Interface chemistry of a minibinder on an inositol dehydrogenase fragment

The target is a fragment, possibly a single domain, of inositol 2-dehydrogenase/D-chiro-inositol 3-dehydrogenase from Novipirellula artificiosorum, an enzyme that oxidizes inositols. The site poses a mixed chemical problem. Its centre is an apolar β-strand surface rich in isoleucine, valine and alanine, with strand backbone open to pairing. Around this lie histidines, a serine and acidic residues, which are costly to bury without partners. A binder must therefore cover greasy surface and satisfy polar groups within a small area. All structures and binding effects described here are computed, not measured at the bench.

The target sequence is: MGDQANAPANDKITLATIGNGKMMGGSHLPHFVNMPEIQVVAVCDVDTNRRDEAKRIVDQAYGNGDCETYVDYHDILARDDIDAVAIGTPGHWHV

The starting minibinder, of 68 residues, is: QEWIEVTVEFGADKNGNSVVTLRDKNGNIIKREILPEPYKQGKITLYVPPRPEYILTLFEILKRYFQQ

A model of the two together, with the target as the first chain:
Amino acid sequence: MGDQANAPANDKITLATIGNGKMMGGSHLPHFVNMPEIQVVAVCDVDTNRRDEAKRIVDQAYGNGDCETYVDYHDILARDDIDAVAIGTPGHWHV
Amino acid sequence: QEWIEVTVEFGADKNGNSVVTLRDKNGNIIKREILPEPYKQGKITLYVPPRPEYILTLFEILKRYFQQ
């Protein structure tokens, strides 16, 4: 009985993130969760602090605890319910 | 499930206009548009299923992100 108030008639685009550094965690992820066309369902990071903070951002925005966490990004790519994966690697922010 | 890599890059052209560019994994431009509003410079890498209509729809959604 997953009844959502104000849910669109069409399904949202399900999104996962891999790599949750400053730009992804500080800007992109908060924006993604506020887009009505997007449902963030999973976050992946090898860093436990970044992974935990990313989950907190998603769950707080949605008012639940449903966001799944992963260390190994192959587990995200193996899900058949994810429509897009956004990559926020540290390489984009200078090594 | 099959995935392809695309990138969405927000930048400026030689005239200082804000532009957004969708590229494939080889760097070929799939779509490029001038944005009417100030932009946040950045690049988003995405893995998506190989569905052209879906890729373009996602591109339009992400463009809204920078019109904030």

In the starting model, a binder strand pairs with the target's edge: the backbones of binder Thr45 and Tyr47 hydrogen-bond with those of target Ile87 and Val85, while binder Leu46 and Val48 cover target Ala86 and Ala84. A binder helix lays Tyr54, Leu58 and Ile61 against target Ile13, and Arg64 forms a salt bridge with target Glu37. Near the C-terminus, binder Tyr65 reaches target Ser27 and His28. At the other end, the side chains of binder Gln1 and Trp3 hydrogen-bond to the backbones of target Ile82 and Leu77.

The first mutant carries the substitution tyrosine 47 to leucine, in the binder's pairing strand. Predicted binding is stronger, and the mutant becomes the parent sequence. Tyr47 packs on target Ile87; Leu47 keeps that contact and the backbone pairing with Val85, and adds Leu77, Trp93 and Val95. A plausible reason is that a wholly apolar side chain suits these largely apolar neighbours.

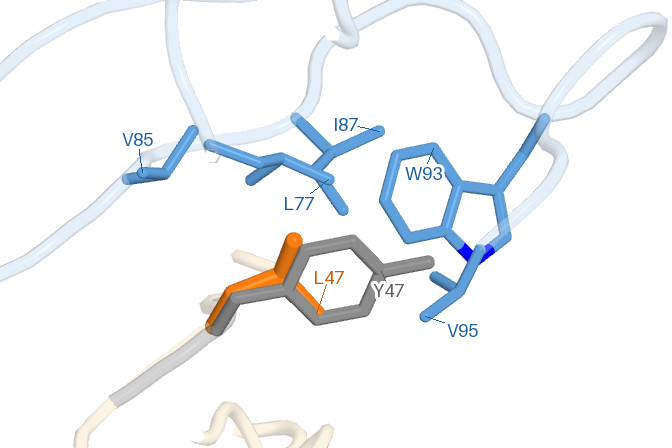
Tyrosine 47 to leucine, with the old side chain in gray, the new one in orange and target residues Leu77, Val85, Ile87, Trp93 and Val95 in blue. The close-ups each come from a single predicted structure, whose polar contacts are dashed; the description keeps to bonds found in a majority of the models.

The next mutant replaces glutamate 37 with valine, in a binder loop. Predicted affinity is essentially unchanged, and the parent sequence stands. Neither side chain has a steady contact with the target, which probably explains the small effect. Elsewhere the model loses the bond from binder Gln1 to the backbone of Ile82 and the packing of Leu47 on Trp93, without a clear cost.

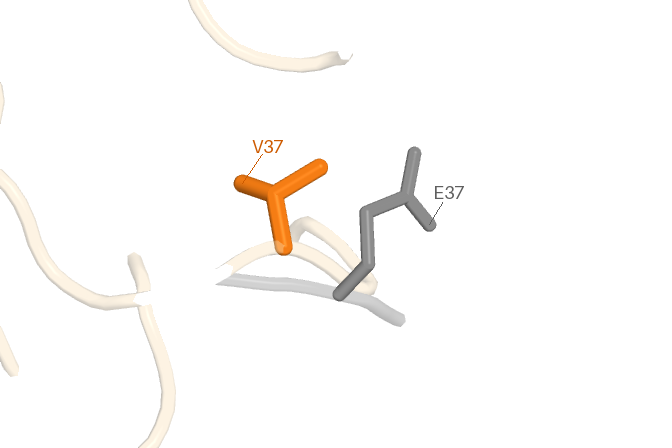
Glutamate 37 to valine, with the old binder laid onto the new pose and no target residue close enough to be drawn.

Tyrosine 65 to histidine, in the loop after the helix, leaves the modelled interface about as good as before, so it is not carried forward. Tyr65 hydrogen-bonds to target Ser27 and His28 and packs on His28, His31, Phe32 and Met35. His65 turns instead to Met35 and Glu37, hydrogen-bonding to the latter. Both side chains are aromatic and polar, so one set of polar contacts may stand in for the other.

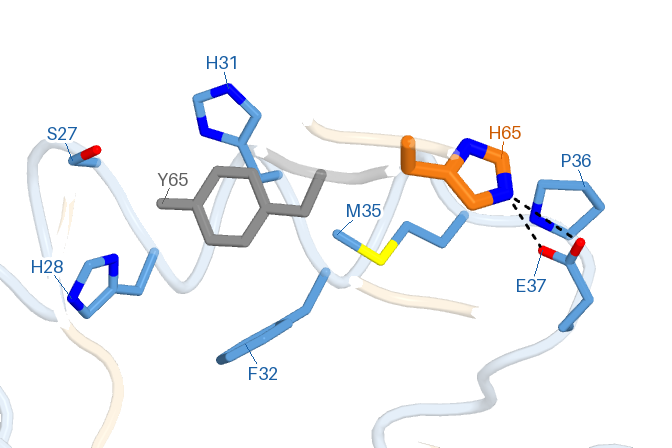
Tyrosine 65 to histidine, with target residues Ser27, His28, His31, Phe32, Met35, Pro36 and Glu37.

Tyrosine 54 to leucine, on the binder's helix, is predicted to strengthen binding and enters the parent sequence. Tyr54 packs on target Ile13 and Asp83 and hydrogen-bonds to the backbone of Asp83. Leu54 gives up that bond but keeps both packing contacts, while binder Val48 regains Ala84 and Leu62 reaches Met35. The gain suggests that apolar fit against Ile13 counts for more here than the hydroxyl's bond.

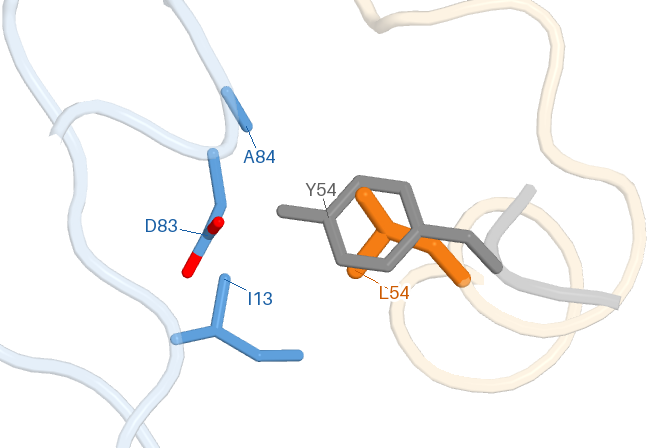
Tyrosine 54 to leucine, with target residues Ile13, Asp83 and Ala84.

In the following mutant, phenylalanine 66 becomes proline, close to the binder's C-terminus. The modelled interface improves, and the substitution is kept. Phe66 has no steady contact with the target, and Pro66 only grazes His31. The visible gains are at its neighbours: Ile61 packs on Ile13, and the backbone of Tyr65 hydrogen-bonds to His31. Proline restricts the backbone, which may steady this segment, but the contacts alone do not prove it.

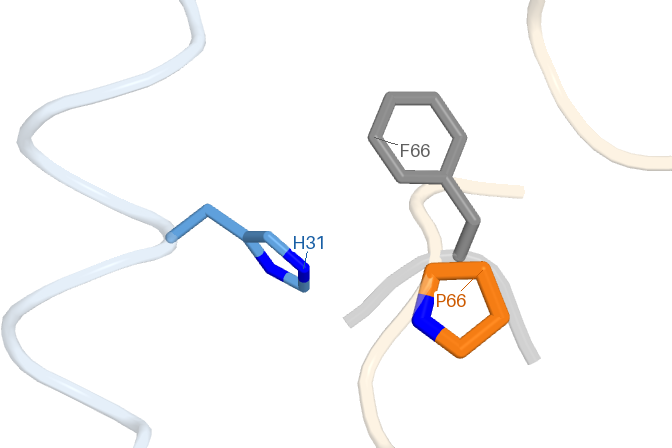
Phenylalanine 66 to proline, with target residue His31.

Leucine 58 to isoleucine, on the helix, makes no clear difference to predicted binding, and the parent sequence is retained. Both side chains pack on target Ile13, although Leu54 loses its own contact there. The two residues are equally apolar and equal in size, which fits the even result.

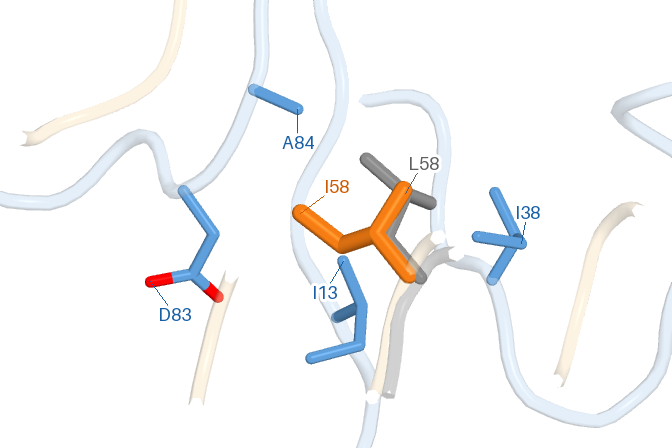
Leucine 58 to isoleucine, with target residues Ile13, Ile38, Asp83 and Ala84.

With leucine 54 changed to glutamine, predicted binding is weaker, and the mutant is set aside. Leu54 packs on Ile13 and Asp83; Gln54 holds no steady contact. Binder Tyr65 gains hydrogen bonds to Ser27 and His28, but Gln1 loses Ile82, Thr57 loses Ile13 and the backbone of Tyr65 loses His31. A polar amide is probably a poor match for Ile13.

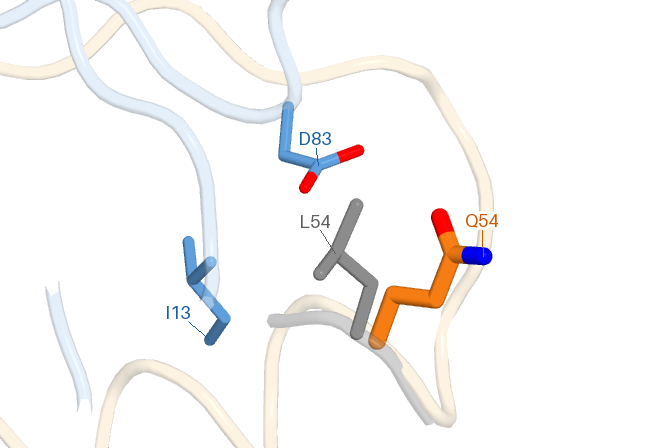
Leucine 54 to glutamine, with target residues Ile13 and Asp83.

Tyrosine 65 to phenylalanine is predicted to weaken binding and is not adopted. In the current parent sequence, Tyr65 packs on target Met35, Pro36 and Glu37, hydrogen-bonds to Glu37, and bonds to His31 through its backbone. Phe65 makes none of these hydrogen bonds and packs on His28, His31 and Phe32 instead. Phenylalanine lacks the polar group that tyrosine and histidine both offer to Glu37, a likely part of the loss.

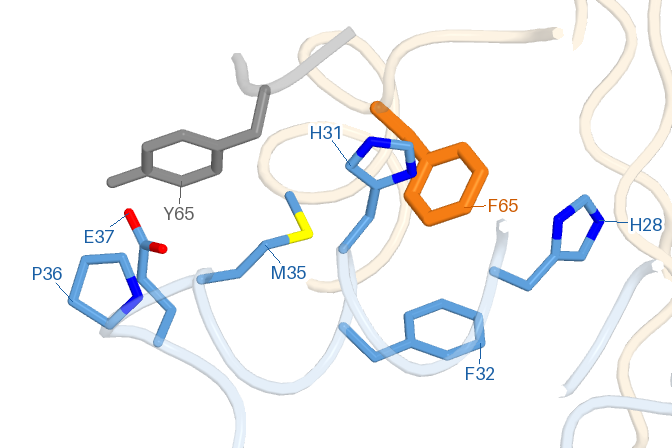
Tyrosine 65 to phenylalanine, with target residues His28, His31, Phe32, Met35, Pro36 and Glu37.

Glutamine 1 to asparagine, at the binder's N-terminus, leaves predicted affinity level, and the parent sequence does not change. The side chain of Gln1 hydrogen-bonds to the backbone of Ile82; that of Asn1 bonds to the backbone of Leu77 and to Asp80. The shorter amide still finds polar partners, which may be why little is lost or gained.

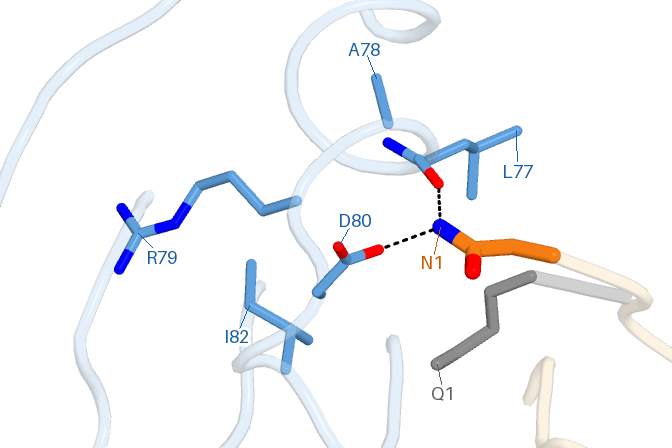
Glutamine 1 to asparagine, with target residues Leu77, Ala78, Arg79, Asp80 and Ile82.

When leucine 46 in the pairing strand becomes valine, the modelled interface deteriorates, and leucine stays. Leu46 packs on target Ala86, whereas Val46 packs on Ala84. Farther off, Leu62 loses Met35 and Tyr65 loses both its packing on Pro36 and its hydrogen bond to Glu37. Valine is smaller, so it may cover the apolar strand less fully.

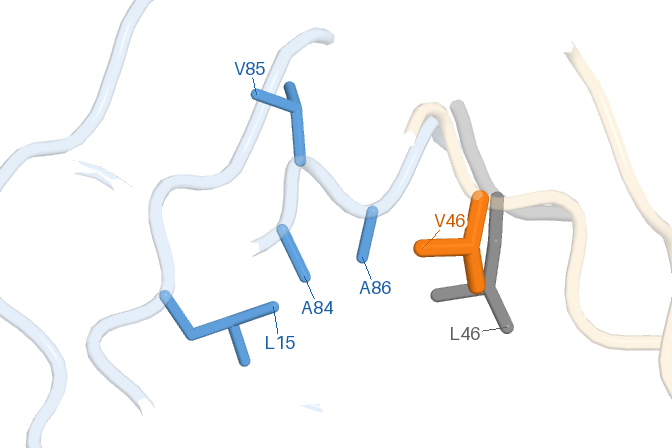
Leucine 46 to valine, with target residues Leu15, Ala84, Val85 and Ala86.

Leucine 62 to isoleucine, on the helix, gives predicted binding much like the parent sequence, which is kept. Leu62 packs on Phe32 and Met35, and Ile62 only brushes Met35. Its neighbour Ile61 now packs on Met35, however, and the backbone of Lys43 hydrogen-bonds to His28. These gains may offset the loss.

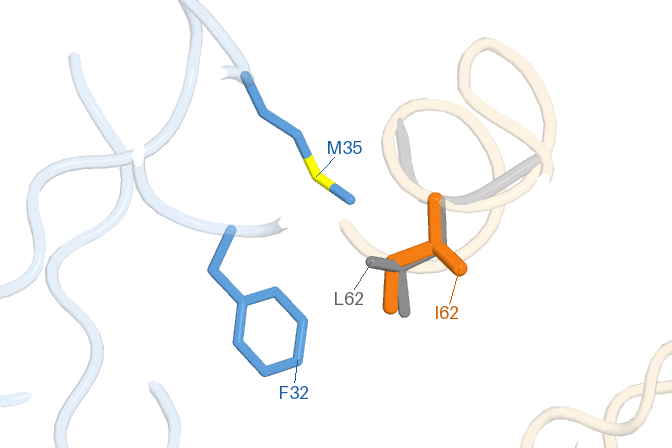
Leucine 62 to isoleucine, with target residues Phe32 and Met35.

Arginine 51 to lysine, in a binder loop, brings no meaningful change in predicted affinity and is not carried forward. Arg51 makes only marginal contact with target Asp83, and Lys51 makes no steady one. The positive charge is retained and little contact was there to lose, in keeping with the flat result.

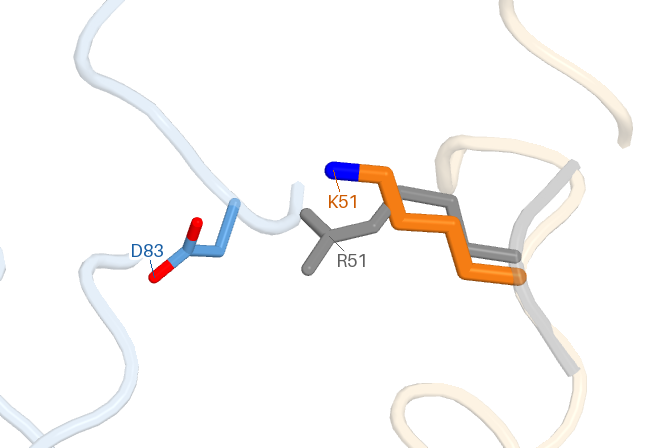
Arginine 51 to lysine, with target residue Asp83.

Tyrosine 65 to histidine, now tried in the current parent sequence, is again predicted to bind about equally well, and tyrosine remains. His65 preserves the backbone bond to His31, the packing on Met35 and the hydrogen bond to Glu37, losing only the packing on Pro36 and Glu37. Keeping the polar contacts probably accounts for the tie.

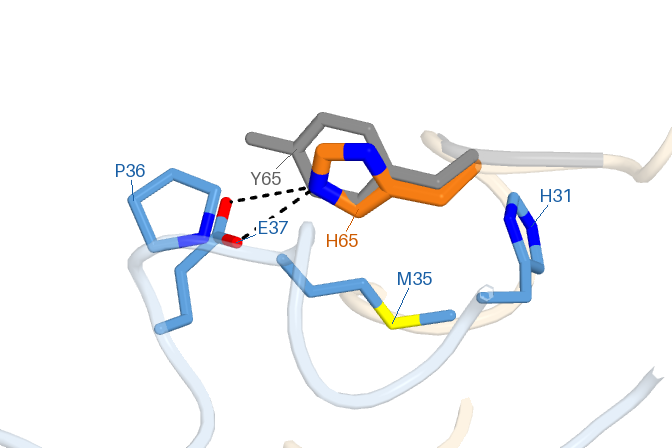
Tyrosine 65 to histidine in the later parent sequence, with target residues His31, Met35, Pro36 and Glu37.

Arginine 64 to histidine, near the end of the helix, lowers predicted affinity and is rejected. Arg64 forms a salt bridge with target Glu37; His64 has no steady contact. Tyr65 gains contacts with His28 and His31, yet Gln1 loses Ile82 and Thr57 loses Ile13. The missing charge pair is the likeliest reason for the drop.

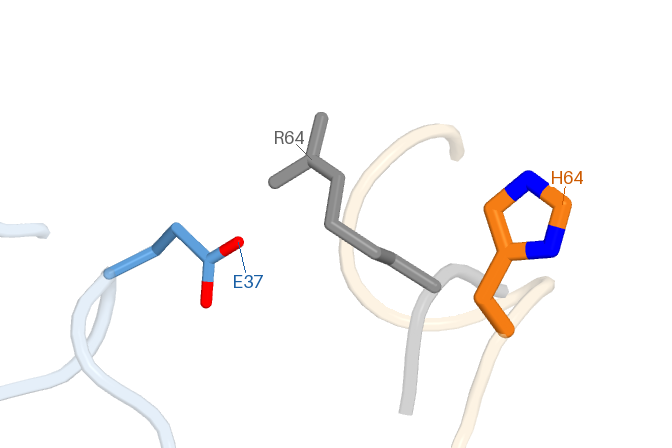
Arginine 64 to histidine, with target residue Glu37.

Returning leucine 54 to tyrosine is predicted to weaken binding, so leucine is retained. Tyr54 hydrogen-bonds to Asp83 and packs on it, but no longer packs on Ile13, and Val48 loses Ala84. As with glutamine, a side chain carrying a polar group fares worse than leucine beside Ile13.

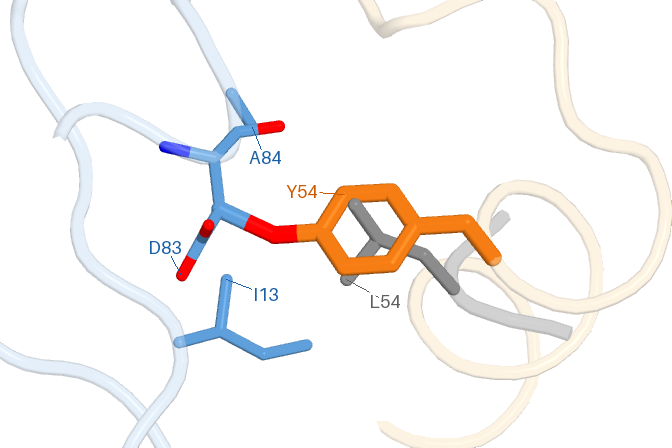
Leucine 54 to tyrosine, with target residues Ile13, Asp83 and Ala84.

Leucine 46 to alanine gives weaker predicted binding, and the parent sequence stands. Ala46 barely reaches target Val85 and Ala86, where Leu46 packs firmly on Ala86. Leu54 also loses Ile13 and Leu62 loses Phe32, while Leu58 gains Ala84. Trimming the side chain probably leaves apolar surface poorly covered.

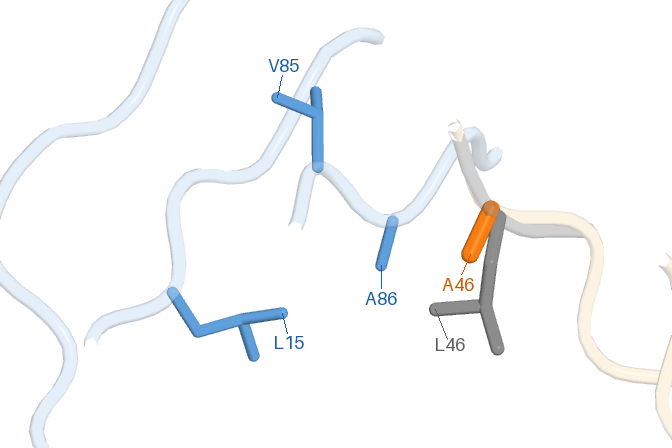
Leucine 46 to alanine, with target residues Leu15, Val85 and Ala86.

Glutamine 67 to methionine, near the C-terminus, produces no clear shift in predicted binding, and glutamine is kept. The side chain of Gln67 hydrogen-bonds to Ser27, including its backbone, and to His28, and packs on His31. Met67 packs on Ser27 and His31 without those bonds. Apolar packing may compensate for the lost polar contacts.

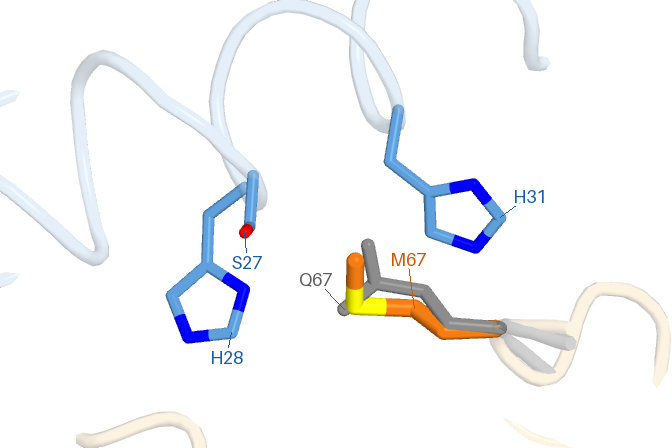
Glutamine 67 to methionine, with target residues Ser27, His28 and His31.

The best design thus carries three substitutions: tyrosine 47 to leucine, tyrosine 54 to leucine and phenylalanine 66 to proline. Its predicted binding is far stronger than that of the starting design, and the model is confident of its pose.

The final sequence is: QEWIEVTVEFGADKNGNSVVTLRDKNGNIIKREILPEPYKQGKITLLVPPRPELILTLFEILKRYPQQ

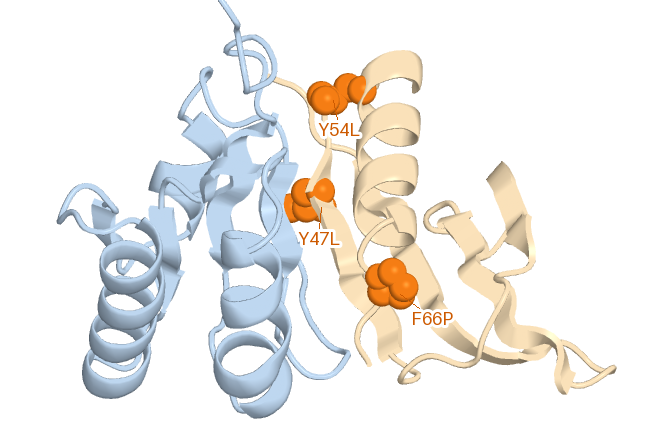
The whole final complex, with the target in pale blue, the binder in pale orange and the side chains that differ from the start as orange spheres.

Taken together, the predictions favor a binder that meets the target's strand with apolar side chains and reserves polar ones for its rim. In the pairing strand, position 46 favors leucine over the smaller valine and alanine, and position 47 favors leucine over tyrosine. On the helix, position 54 favors leucine against Ile13, since both glutamine and tyrosine do worse there; positions 58 and 62 accept either leucine or isoleucine. Position 64 favors arginine, whose charge answers Glu37, over histidine. Position 65 favors an aromatic residue with a polar group, tyrosine or histidine, over phenylalanine. Proline at position 66 helps for reasons the contacts only partly show. Positions 1 and 67 tolerate the single changes tried, as do positions 37 and 51, which hardly touch the target. What to avoid, on this evidence, is a polar side chain facing Ile13, a shortened one over Ala86, and the loss of the partners that Glu37 finds in the binder. Because distant contacts often shift along with the substituted residue, these reasons remain inferences, and whether any of these designs binds is still unknown.